The binder covered a surface of the target, a DUF3795 domain-containing protein from Bacteroidota, where loops carrying nonpolar and aromatic side chains lie between helical segments, including the C-terminal helix.

Target sequence: MQLEELVNHKLFAYCGLYCSSCSVYNLSQEDPSKLQAIANRLNQSIEETRCNGCRSDKVSLHCSSCELKDCAISRGINFCSECSDYPCDELKSFQSRMPHRAELFESLDFLKNHSLEEWEAKMVADFSCCDCGTINSPYNISCRKCAAIPGSPFIERNLEKIKQQLGILMK

Starting binder, a 75-residue minibinder: NKKAKPFLKILNAFPFIDVYSVIIFIELMKEKGYYSKKLDEIYEELEDIKDNKYSSDEVEKKFDEAYKKLKKLLQ

Backbone model:
């Protein structure tokens, strides 16, 4: 249904990340009380941490001034992959700050040549636990529901690279 | 230990949100030369959670306790 797909645009960040694979989003929908640990790390209340999706009217406070989102909105584009300056230095910096963003540019490049429906199917496949089907985040090394390892095909492909980059950052 | 400060910065900057991710973090600390009896005790607590069939609520509590101990150790 195209109307349902348009409503689901609220789950698609401008930067190539997928809201249904975000821990903050998932816990906000499933059980906000489990946000307490994340909230503490962000020095925010649970309510300030809750998120209904990057394009919604309720985003976590730590995401409220995202430069990538503000830039995309100001340029009138739906994704950074649509920008004439893609791939810009701000995107490269965003990707490199978190090793777990290893496939950010693969995600955005996919969007250049595929429908939103195809992109969402890819995201679901990349982040779903092969044992129980739970959608996990890039930060879930094991599945957040059934504890299977790897927690997703994304982790299977990227864990060694993520460990290597974390080791470089830890010096 | 002078080496602990860079580890605390990384621990705070990244979402180490599950038992396995913190086990990996501790293993990386050891690869970088950080050893202590307290670190080994925290590692064993995390292995206990990984190797046993605790309820979801108990896993959450035990993980939070181990994570707080790690953060305190590195301060």
């Amino acid at each position: 249904m195209q109307l349902e797909e348009l409503v689901n645009h609220k789950l698609f960040a401008y930067c190539g990340l997928y809201c249904s694979s975000c821990s903050v989003y998932n816990l906000s929908q499933e059980d906000p009380s489990k946000l307490q640990a994340i909230a503490n790390r962000l020095n925010q209340s649970i309510e300030e941490t809750r998120c209904n999706g990057c394009r919604s009217d309720k985003v976590s406070l730590h995401c409220s001034s995202c430069e990538l989102k503000d830039c995309a909105i100001s340029r009138g584009i739906n994704f950074c992959s649509e920008c004439s300056d893609y791939p810009c230095d701000e995107l490269k910096s965003f990707q490199s700050r978190m090793p777990h963003r290893a496939e950010l540019f693969e995600s955005l490049d996919f969007l250049k040549n595929h429908s939103l429906e195809e992109w969402e199917a890819k995201m679901v496949a990349d982040f779903s636990c092969c044992d129980c089907g739970t959608i996990n985040s890039p930060y879930n090394i094991s599945c957040r529901k059934c504890a299977a390892i790897p927690g997703s095909p994304f982790i299977e492909r990227n864990l060694e690279k993520i460990k290597q980059q974390l080791g470089i950052l830890m010096k | 230990n002078k080496k602990a400060k860079p580890f605390l910065k990384i621990l705070n900057a990244f979402p180490f949100i599950d038992v396995y991710s913190v086990i990996i973090f501790i293993e990386l600390m050891k690869e970088k030369g950080y050893y202590s009896k307290k670190l080994d005790e925290i590692y064993e607590e995390l292995e206990d959670i990984k190797d046993n069939k605790y309820s979801s609520d108990e896993v959450e509590k035990k993980f939070d306790e181990a994570y707080k101990k790690l953060k305190k150790l590195l301060q």

All structures and effects described here came from computation, and none was measured experimentally. Each step applied one or more swaps to the incumbent, the best design up to that point.

## Step 1: I24L

Binder I24, in helix 2, lay against target I141 and K163. Set against the incumbent, the I24L variant was predicted to be a weaker binder and was dropped. Leucine kept K163 but lost I141, and the binder's loop contacts rearranged. Its different branching may have suited this site less well.

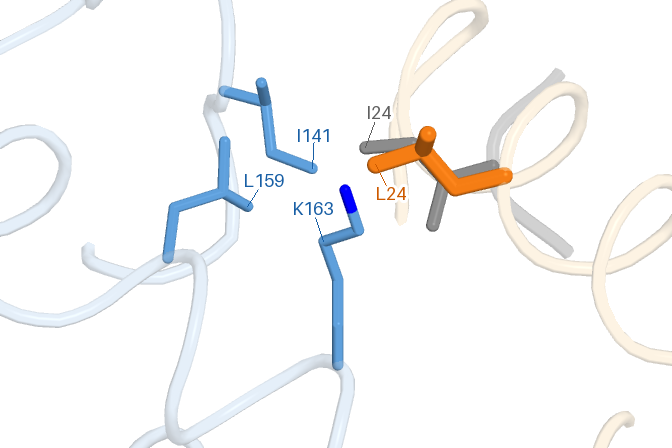
The I24L swap near target I141, L159 and K163, with the old side chain gray, the new one orange and target residues blue. Throughout, dashed lines are the polar contacts of just the one model drawn; some don't hold up in repeat predictions, and the text doesn't count them.

## Step 2: F14I and I24Y

Binder loop residue F14 touched target M98, P99, L166 and L169, while I24 met I141 and K163. With F14I and I24Y introduced, predicted binding weakened greatly, and the pair was discarded. I14 reached only target M98 and Y139, and Y24 only K163. Lost nonpolar contact was a plausible cause, but the swaps' contributions could not be separated.

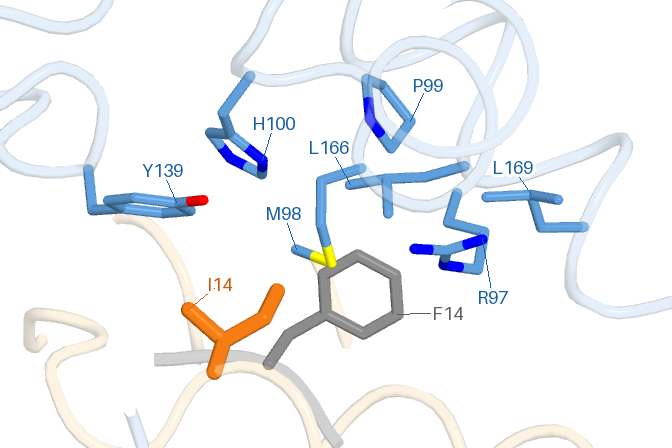
F14I beside target M98, P99, Y139, L166 and L169.

## Step 3: I17L

Binder I17, also in the loop, rested on target Y139. Given I17L, the variant was expected to surpass the incumbent in binding, and it took its place. L17 only grazed target R41, H100 and Y139, but binder P15 gained a backbone hydrogen bond to R41 and contact with L42, and binder F16 met I38. Leucine may have let the loop settle better, although the same hydrogen bond had appeared in both rejected variants and could not alone explain the gain.

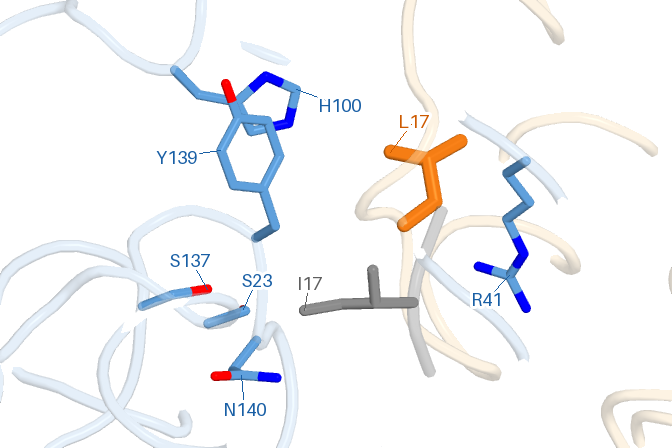
I17L near target R41, H100 and Y139.

## Step 4: L28P

In helix 2, binder L28 contacted target L166, G167 and M170. L28P was expected to weaken the complex severely and was rejected. No reliable bound arrangement emerged, so new contacts could not be assigned. Proline lacks the amide hydrogen needed within a helix and probably distorted this one.

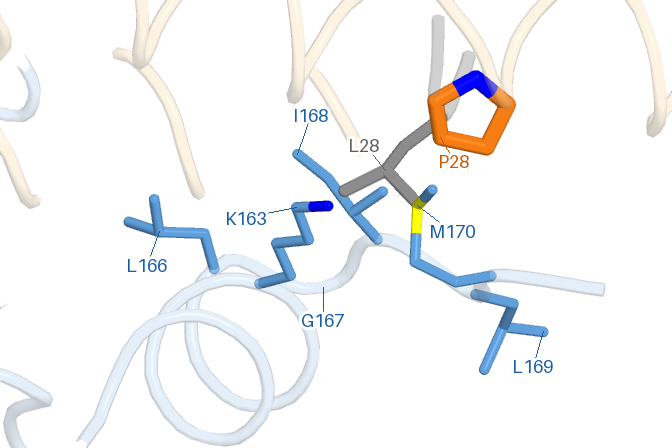
L28P and the target segment including L166, G167 and M170.

## Step 5: E60D

Binder E60, in helix 4, formed a salt bridge with target K34. In the model, E60D appeared to leave binding about the same, and the incumbent stayed. Aspartate preserved the bridge, presumably because the flexible lysine could reach a shorter acid.

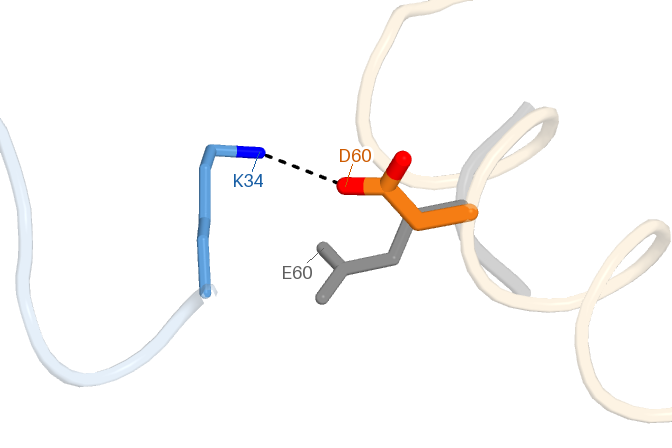
E60D opposite target K34.

## Step 6: F16A and F25G

Binder F16 lay against target V24, I38, H62 and Y139, and binder F25 against M170. The F16A and F25G variant was a weaker predicted binder than the incumbent and was not kept. A16 just brushed target S23, I38 and Y139, and G25 scarcely reached M170. Removing both rings probably reduced buried surface, and glycine may also have loosened helix 2; neither swap was tested alone.

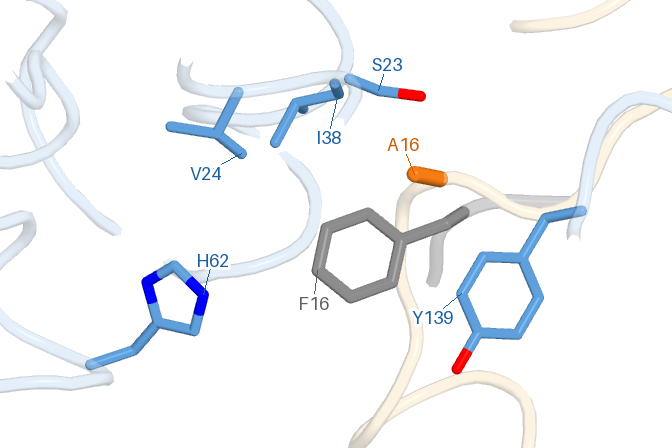
F16A near target S23, V24, I38, H62 and Y139.

## Step 7: F14E

In the incumbent, binder F14 touched target M98, P99, H100, L166 and L169. When F14E was introduced, modelled binding weakened, so phenylalanine remained. Glutamate kept M98 and gained a hydrogen bond to target Y139, but gave up the rest of the patch. That bond apparently did not repay placing a charge in a largely nonpolar site.

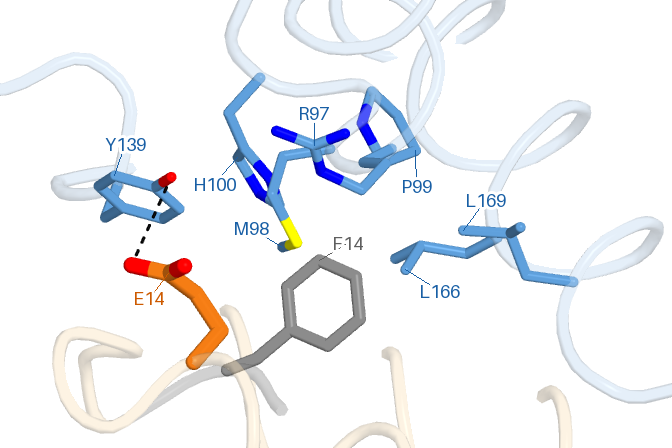
F14E among target M98, P99, H100, Y139, L166 and L169.

## Step 8: P15W and Y20M

Binder P15 touched target L42 and hydrogen-bonded through its backbone to R41, while binder Y20 lay on I141 and I149. Given P15W and Y20M, the variant was expected to fall far short of the incumbent and was set aside. M20 retained both partners. W15 kept its own and spread onto target V24, I38 and H62, while binder F16 lost I38 and H62. Tryptophan may have crowded its neighbor or removed proline's restraint on the loop, though Y20M could also have contributed.

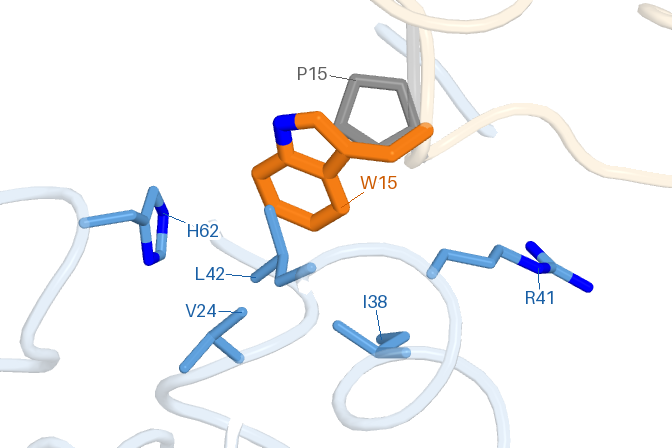
P15W beside target V24, I38, R41, L42 and H62.

## Step 9: F16Q and L28K

Binder F16 occupied the site formed by target V24, I38, H62 and Y139, and binder L28 met L166, G167 and M170. Together, F16Q and L28K were expected to weaken the complex, and they were not adopted. Q16 hydrogen-bonded to target S23 and kept only Y139 of its former partners. K28 touched target K163 and M170. Polar groups probably suited these nonpolar sites poorly, and the two lysines may have repelled each other, but neither swap was isolated.

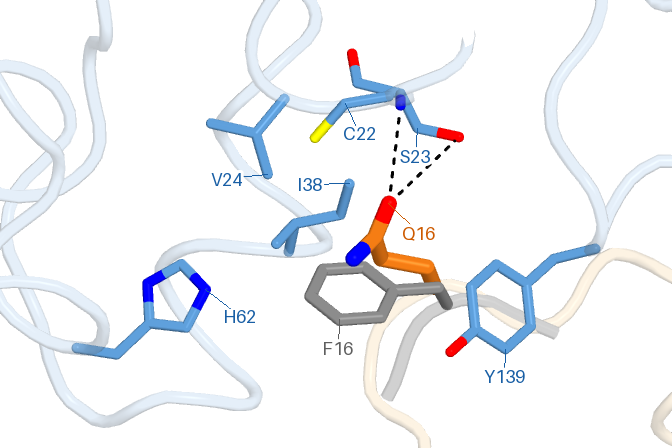
F16Q near target S23, V24, I38, H62 and Y139.

## Step 10: F16L

F16L replaced the same binder ring, which touched target V24, I38, H62 and Y139. In the model, it left the binder no better or worse at binding, and F16 was retained. Leucine held I38 and Y139 but not V24 or H62, suggesting that a sizeable nonpolar side chain sufficed without being aromatic.

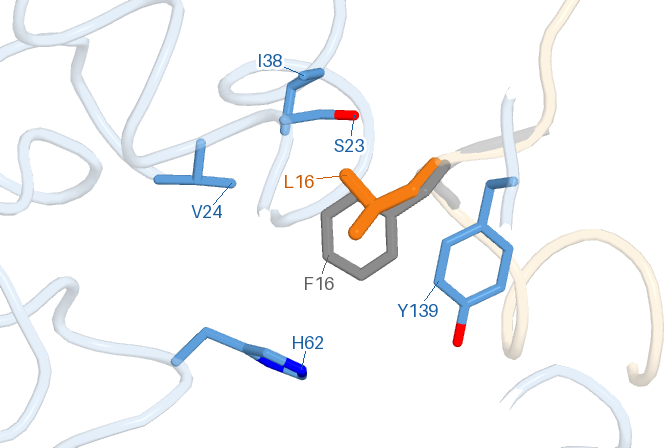
F16L with target V24, I38, H62 and Y139.

## Step 11: F25I

Binder F25, in helix 2, rested against target M170. The F25I variant was computed to be a weaker binder than the incumbent and was dropped. Isoleucine made only glancing contact with M170, as glycine had. The ring's reach and broad face probably suited methionine better.

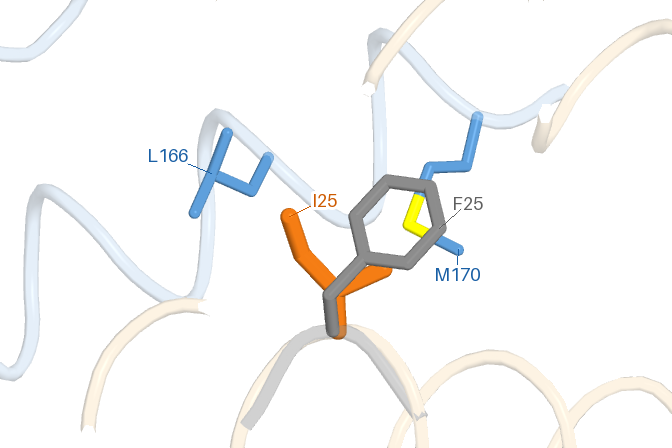
F25I near target L166 and M170.

## Step 12: F7Y

Binder F7 contacted target M170 from helix 1. With F7Y introduced, predicted binding stayed about the same, and the incumbent stood. Tyrosine maintained the contact, and its hydroxyl apparently added little.

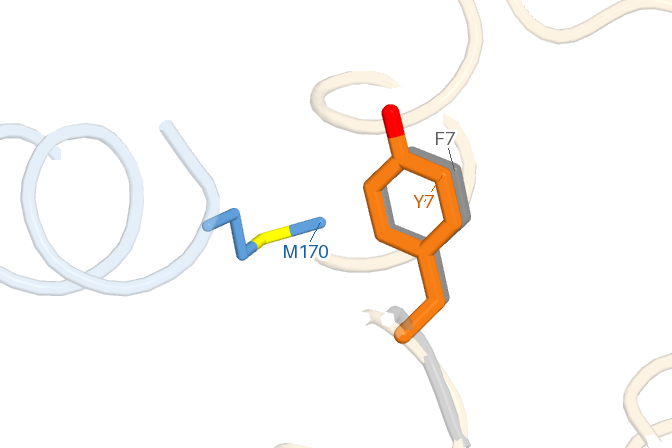
F7Y beside target M170.

## Step 13: P6K and F14M

Binder P6, in helix 1, had no consistent target contact, whereas F14 touched target M98, P99, H100, L166 and L169. Given P6K and F14M, the variant was expected to roughly equal the incumbent and was not carried forward. K6 touched target M170 and hydrogen-bonded to the backbone of K171, while M14 retained M98, P99 and L166. Methionine may have been an adequate nonpolar substitute, or a gain at one position may have offset a loss at the other.

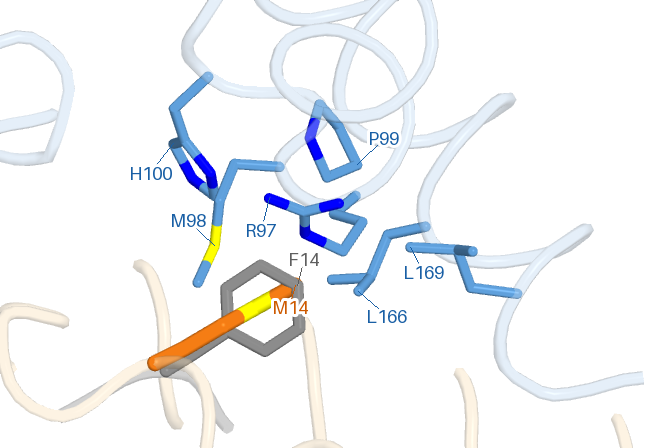
F14M among target M98, P99, H100, L166 and L169.

## Step 14: S21I

Binder S21, in helix 2, hydrogen-bonded to the backbone of target Y139. S21I was expected to weaken the complex greatly and was rejected. Isoleucine touched target Y139 and I141 but could not form that bond, and binder D18 lost its own bond to the backbone of target S142. The added bulk probably disturbed a close polar fit.

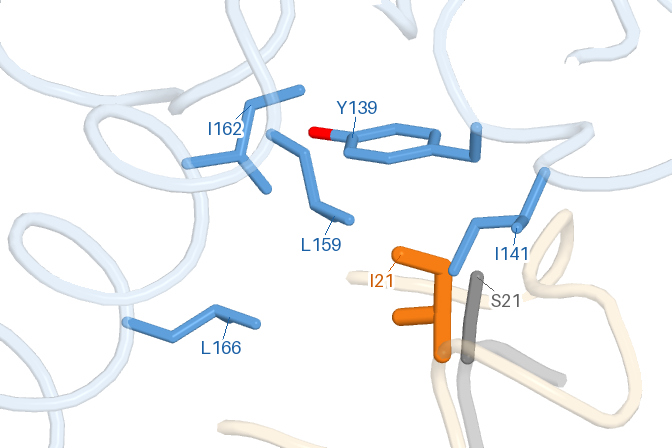
S21I near target Y139, I141 and L166.

## Step 15: P6K and Y20H

Binder P6 lacked a steady partner, and binder Y20 lay on target I141 and I149. In the model, P6K and Y20H appeared to leave the binder better at binding, and this variant became the incumbent. K6 again hydrogen-bonded to the backbone of target K171, while H20 kept I141 but not I149. The new bond may have helped, but P6K had brought no net gain alongside F14M, so neither swap could be credited individually.

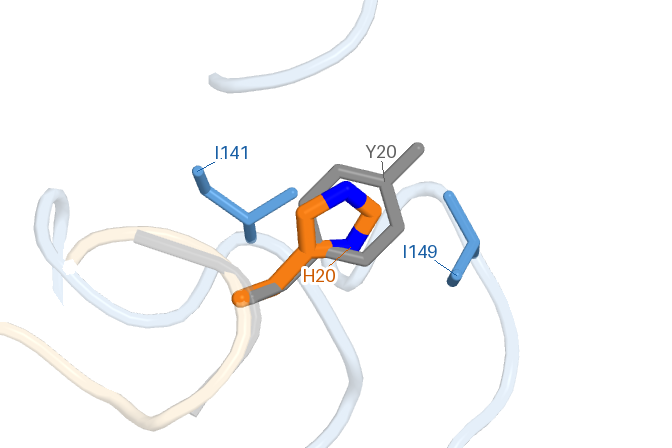
Y20H beside target I141 and I149.

## The final design

The best design overall carried P6K, I17L and Y20H. It was predicted to bind far better than the starting design, with a confidently modelled interface.

Final binder: NKKAKKFLKILNAFPFLDVHSVIIFIELMKEKGYYSKKLDEIYEELEDIKDNKYSSDEVEKKFDEAYKKLKKLLQ

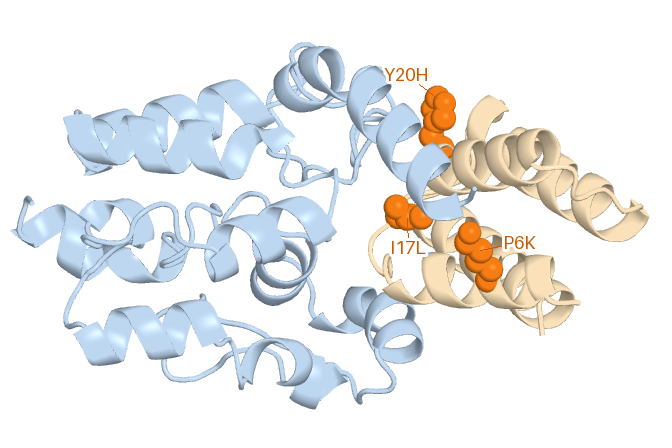
The whole final complex, with the target pale blue, the binder pale orange and side chains that differ from the start as orange spheres.

## What the predictions favor

The predictions favored nonpolar coverage of the target's C-terminal helix, with binder F25 and L28 against M170, supported by either phenylalanine or tyrosine at binder position 7. In the binder loop, they favored large nonpolar side chains at position 14, spanning target M98 to L169, and at 16, facing I38 and Y139. Leucine was preferred to isoleucine at binder position 17, and the reverse at 24.

The favored polar contacts were a small hydrogen-bonding serine at binder position 21 and the neighboring D18, both directed at the backbone of the target's Y139–S142 loop. Either acid served at binder position 60 opposite target K34, and K6 and H20 were favored as a pair.

The predictions argued against proline at binder position 28, isoleucine at 21 or 25, and glutamate at 14. Less certainly, because the swaps came in pairs, they disfavored tryptophan at 15, tiny or polar residues at 16, and lysine at 28.